The target is a nucleotidyl transferase AbiEii/AbiGii toxin family protein from the Patescibacteria group.

Target sequence: MIEQILREIVQEKKLQGNGKSLIRNYLKEYIQYLVLSLLYNQKKMKNLAFKGGSCLRICYELPRLSEDLDFDYDENILGKNILEELDVYLKKEIRNKYYPKLETKVQSTIRLYLKFPFLKDLGLATASESNKLYVKVETSNELSPFAGYTLTPVSRYGFNFIAYHYDMPTLMSGKINALLFRVWVKTSKEQENQIDIKGRDFYDLFWFLQKGIEPNWKMLKKTAGIKNKKELKEVIIKRVKKVVTPQKLSYDLNNFISDNQFVEDFSQNYITIMNQYF

Starting minibinder: GEYVDLDLPFDGFTKEELIKAINKIMDKLAPYAKDKEEYKKEMEKLKKEFKKMDQDEIIDAFYKLFDKFMGR

Every structure and binding effect described here is predicted by computation, not measured.

Trial 1. The binder's strand residue Asp7 forms a salt bridge with target Arg200, and its third-helix Asp67 forms one with target Arg111. What happens on mutating Asp7 to Asn and Asp67 to Gly?

Prediction: The variant comes out behind the starting sequence, which remains the working design. Asn7 hydrogen-bonds to target Glu67, while Gly67 makes no lasting contact. Losing the salt bridges probably hurts, though neither mutation can be blamed alone.

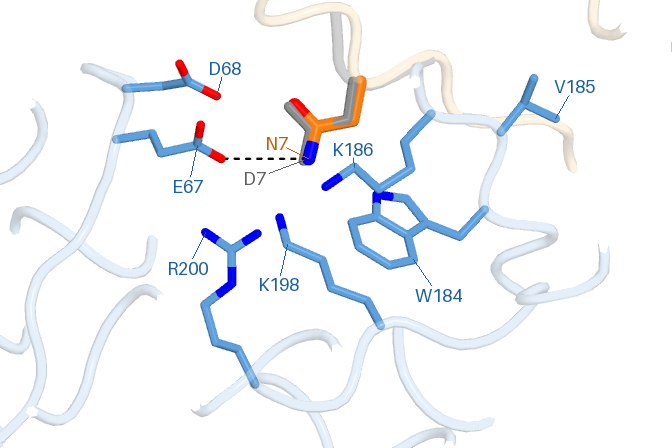
Asp7 to Asn, with the old side chain gray, the new one orange, and target residues including Glu67, Trp184 and Arg200 blue. Throughout, dashed lines are the polar contacts of just the one model drawn; the text counts only contacts that most of the models share.

Trial 2. Lys64, in the binder's third helix, only grazes target Gln107. How does Lys64 to Arg fare?

Prediction: Expected affinity is about the same, and Lys64 stays. Arginine finds no stable partner, suggesting that this position contributes little.

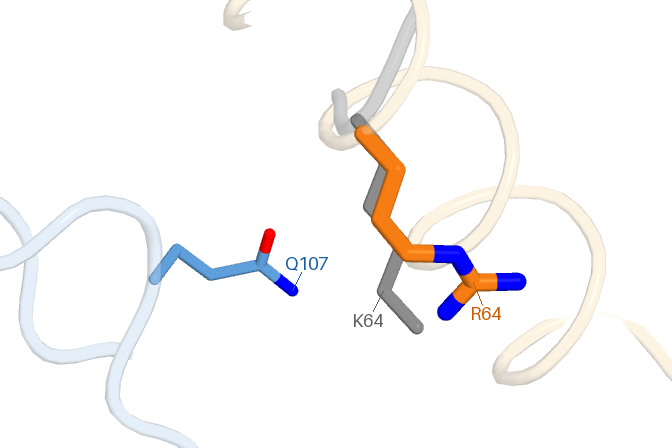
Lys64 to Arg beside target Gln107.

Trial 3. On the same helix, binder Asp60 pairs with target Lys105. What does Asp60 to Glu do?

Prediction: The designs come out level, so Asp60 remains. Glutamate keeps the salt bridge, probably because the flexible lysine accommodates either length of acid.

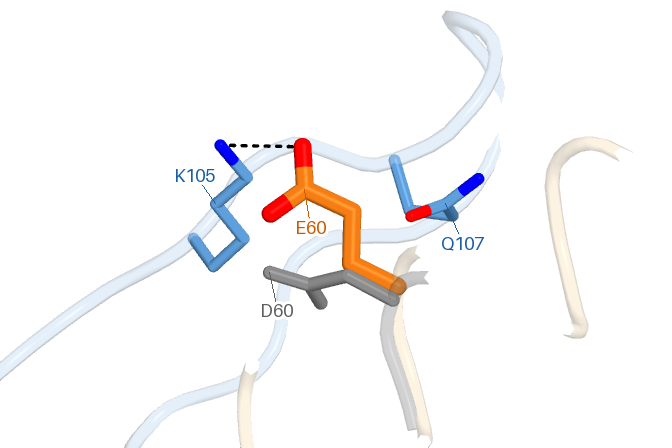
Asp60 to Glu near target Lys105 and Gln107.

Trial 4. Ile25, in the binder's first helix, rests against target Val185 and Thr187. What follows from Ile25 to Val?

Prediction: The mutation is expected to enhance affinity and enters the working design. Valine touches the same residues, and binder Phe10 gains contact with target Tyr113. The smaller side chain may let the binder settle more comfortably, although the local contacts do not explain the gain.

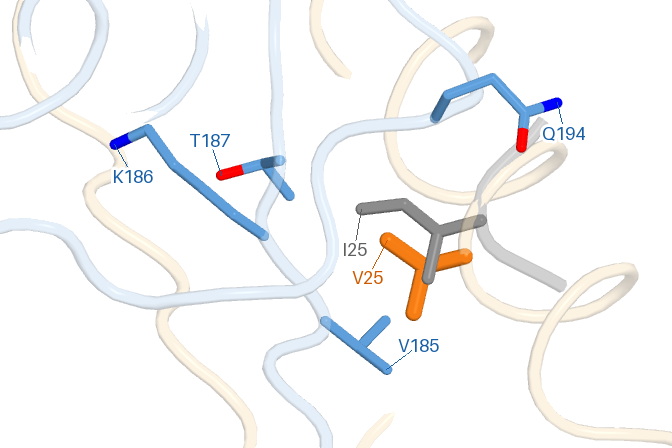
Ile25 to Val with target Val185, Lys186 and Thr187.

Trial 5. The backbone of binder Pro9, in the loop after the strand, hydrogen-bonds to target Thr187. What is the effect of Pro9 to Asp?

Prediction: There is no clear change, and proline stays. Aspartate keeps a backbone bond to target Thr187 and pairs with target Lys28, but lies near target Glu67. Attraction and repulsion may cancel.

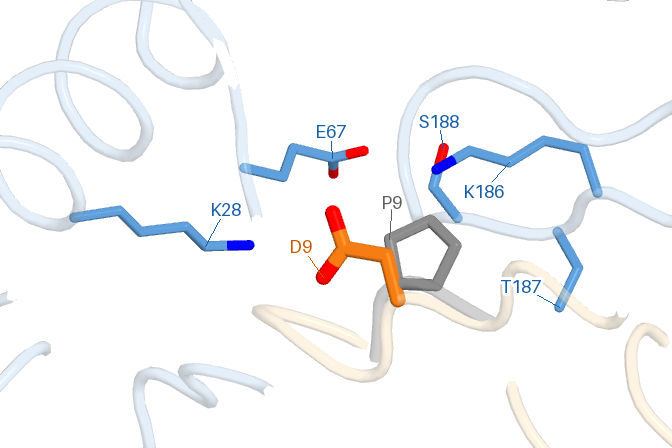
Pro9 to Asp among target Lys28, Glu67 and Thr187.

Trial 6. Binder loop residue Asp11 touches the target's Arg24 and Leu133, pairs with its Lys28 and hydrogen-bonds to its Tyr134 backbone. Binder Asp67 pairs with target Arg111. What comes of Asp11 to Trp with Asp67 to Tyr?

Prediction: This is a large predicted loss, and both mutations are dropped. Trp11 lies against target Ser21, Arg24 and Leu119 without the old polar bonds. Tyr67 trades its salt bridge for packing and a hydrogen bond to target Arg111. Binder Pro9 and Phe13 also lose backbone bonds to the target. Aromatic packing seemingly cannot replace these interactions, though each mutation's share is unknown.

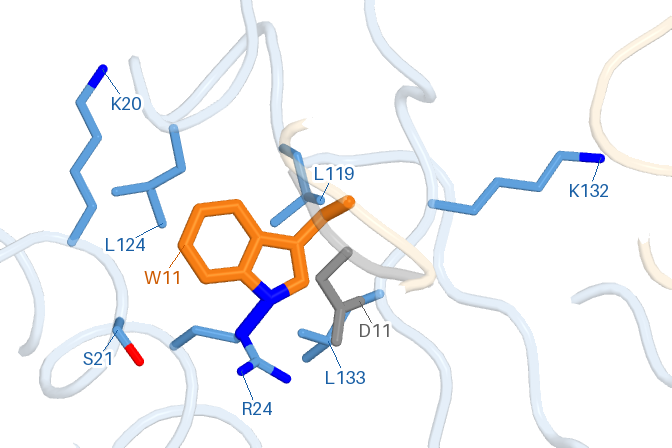
Asp11 to Trp with target Ser21, Arg24, Leu119 and Leu133.

Trial 7. Asp5, in the binder's strand, forms a salt bridge with target Arg182 and backbone bonds with target Val183 and Val185. How does Asp5 to Glu compare?

Prediction: Modelled binding is essentially unchanged, and Asp5 is retained. Glutamate loses the salt bridge but preserves the packing and backbone bonds, which may matter more here.

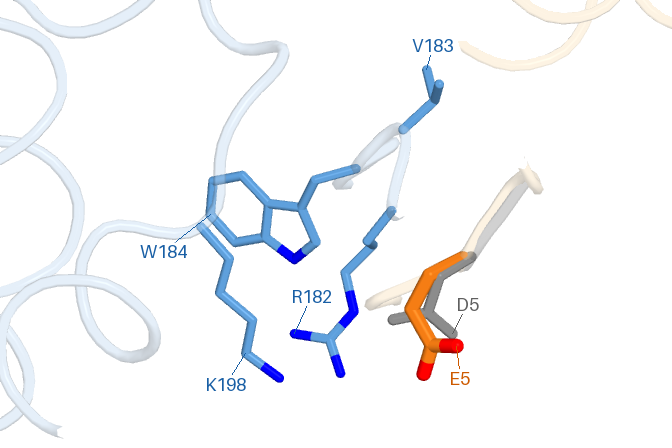
Asp5 to Glu near target Arg182, Val183 and Trp184.

Trial 8. Binder Asp56, in the third helix, pairs with target Lys115 and Lys132 and hydrogen-bonds to target Tyr134. What if Asp56 to Glu accompanies Asp5 to Glu, the strand mutation beside target Arg182?

Prediction: The result is expected to be a weaker binder and is set aside. Glu5 behaves much as before and Glu56 keeps those polar bonds, but binder Ile59 loses contact with target Tyr134. Since Glu5 alone is neutral, the longer side chain at 56 may disturb nearby packing, by itself or in combination.

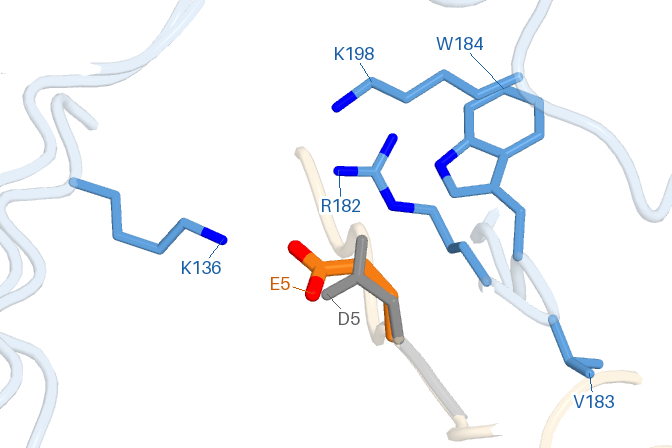
Asp5 to Glu with target Lys136, Arg182 and Trp184.

Trial 9. Gly12, in the binder's loop, hydrogen-bonds through its backbone to target Lys189. What does Gly12 to Lys bring?

Prediction: It comes out far behind, so glycine stays. Lysine keeps that bond and adds one to target Ser21, but binder Pro9 and Asp11 lose their hydrogen bonds to target Thr187 and Tyr134, respectively. The loop may need glycine's small size or backbone freedom.

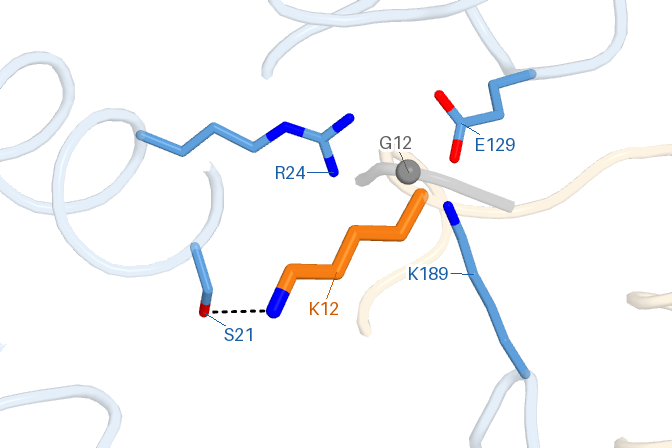
Gly12 to Lys near target Ser21, Arg24 and Lys189.

Trial 10. Binder Pro9 bonds to target Thr187, while Ile59, in the binder's third helix, leans on target Tyr134. How do Pro9 to Asn and Ile59 to Tyr fare together?

Prediction: They roughly tie with the working design, and neither is adopted. Asn9 adds a hydrogen bond to target Glu67, and Tyr59 adds one to target Tyr113. Losses elsewhere, including the salt bridge from binder Asp7 to target Arg200, may offset these.

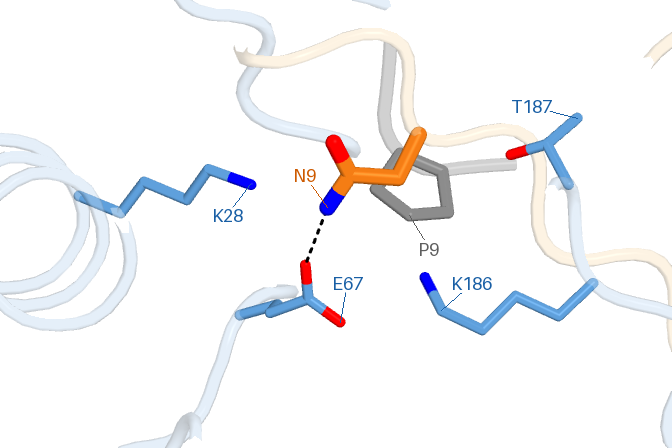
Pro9 to Asn beside target Lys28, Glu67 and Thr187.

Trial 11. Binder loop residue Phe13 lies against target Thr187, Ser188 and Lys189, with a backbone bond to target Ser130. What happens with Phe13 to Glu?

Prediction: The mutation is expected to reduce affinity and is discarded. Only the backbone bond survives, and binder residues 7 to 9 lose contacts with target Thr187. The ring probably helps hold this target segment against the binder.

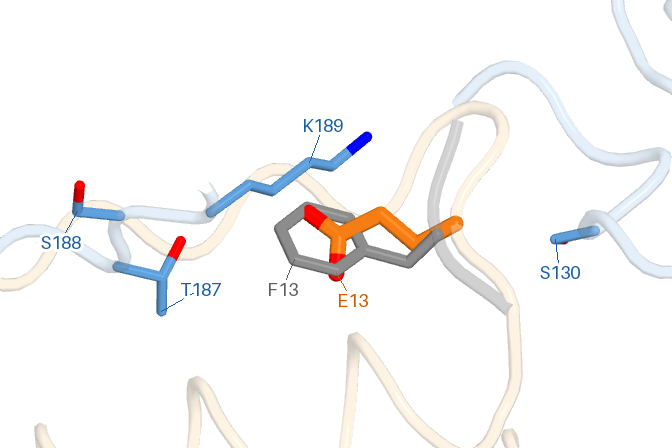
Phe13 to Glu with target Ser130, Thr187, Ser188 and Lys189.

Trial 12. Tyr3, in the binder's opening loop, touches target Phe181 and Arg182 and makes backbone bonds to target Phe181 and Val183. Binder Asp11 engages target Arg24, Lys28, Leu133 and Tyr134. What results from Tyr3 to Lys with Asp11 to Glu?

Prediction: The pair gives a predicted gain, and both join Val25 in the working design. Lys3 keeps only the bond to target Val183. Glu11 preserves aspartate's interactions and also reaches target Leu119, while binder Val4 and Asp5 gain contacts with target Val185, Trp184 and Lys198. The longer acid, a resettled strand or both could be responsible.

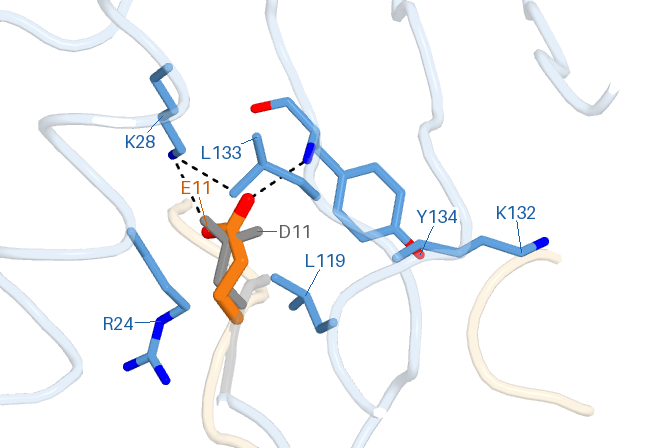
Asp11 to Glu among target Arg24, Lys28, Leu119 and Tyr134.

Trial 13. Binder Asp7 bonds to target Trp184, Val185, Thr187 and Arg200, and binder Asp56 to target Lys115, Lys132 and Tyr134. What do Asp7 to Glu and Asp56 to Asn do?

Prediction: Weaker binding is expected, so both aspartates stay. Glu7 keeps its bonds and adds a salt bridge to target Lys198, but Asn56 makes only a hydrogen bond to target Lys115. The missing charge at 56 is a plausible cause, though it is not isolated.

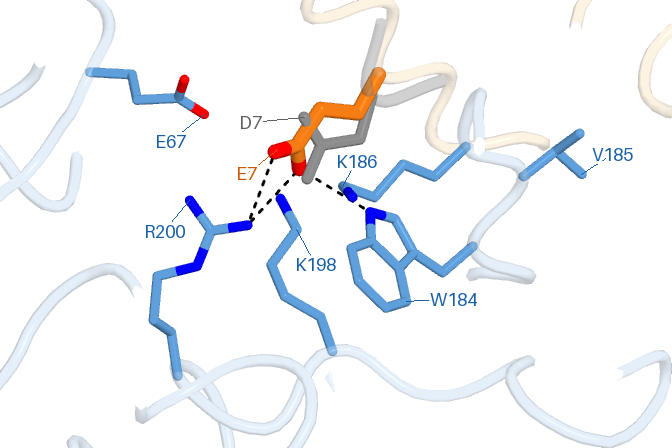
Asp7 to Glu near target Trp184, Lys198 and Arg200.

Trial 14. In the binder's first helix, Ile22 brushes target Thr187, and Val25 contacts target Val185 and Thr187. How does Ile22 to Val with Val25 to Ile compare?

Prediction: The variant comes out behind and is not kept. Val22 has no persistent contact, Ile25 touches the same partners as valine, and binder Asp7 loses its hydrogen bond to target Trp184. This fits the earlier preference for Val25, although position 22 may contribute.

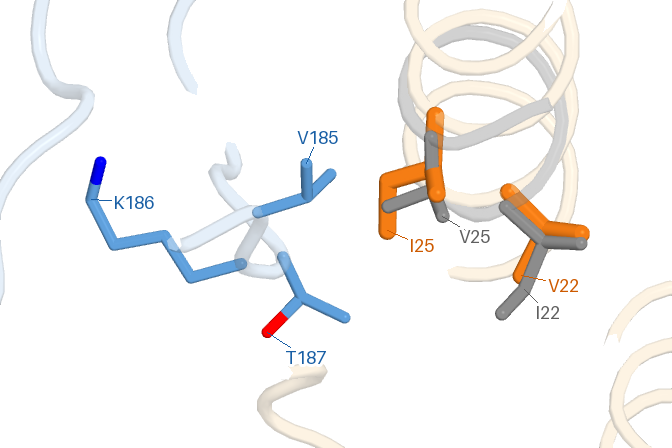
Val25 to Ile and Ile22 to Val with target Val185, Lys186 and Thr187.

The best design comes from trial 12. It carries Tyr3 to Lys, Asp11 to Glu and Ile25 to Val, and comes out far ahead of the start in the prediction, with a confidently modelled interface.

Final sequence: GEKVDLDLPFEGFTKEELIKAINKVMDKLAPYAKDKEEYKKEMEKLKKEFKKMDQDEIIDAFYKLFDKFMGR

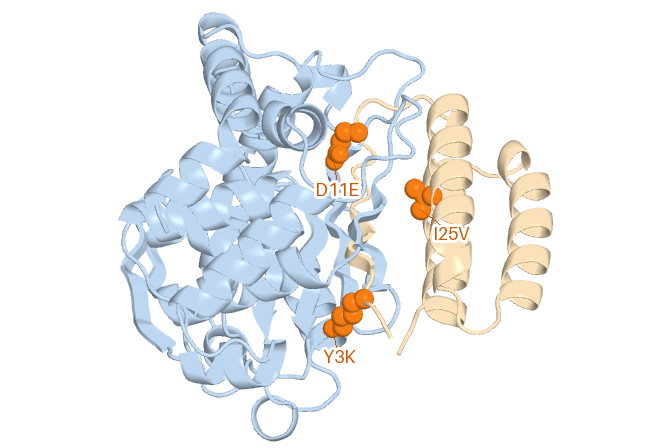
The final complex, with the target pale blue, the binder pale orange, and binder Lys3, Glu11 and Val25 as orange spheres.

The predictions favor a binder whose residues 3 to 7 pair their backbone with target Val183 to Thr187, with an acid at 7 facing target Arg200. In the following loop, they favor Glu11 toward target Lys28 (tested only alongside Lys3), glycine at 12, and phenylalanine at 13 against target Thr187 to Lys189. Valine suits position 25 better than isoleucine. The binder's third helix meets the target's Lys115, Lys132, Lys105 and Arg111 with Asp56, either acid at 60, and Asp67, while the untested binder Tyr63 lies against target Tyr113.

Binder positions 5, 9, 59, 60 and 64 appear to tolerate some change. The predictions disfavor lysine at 12, an acid at 13, and combinations that remove the negative charge at 7, 11, 56 or 67, even when new contacts form.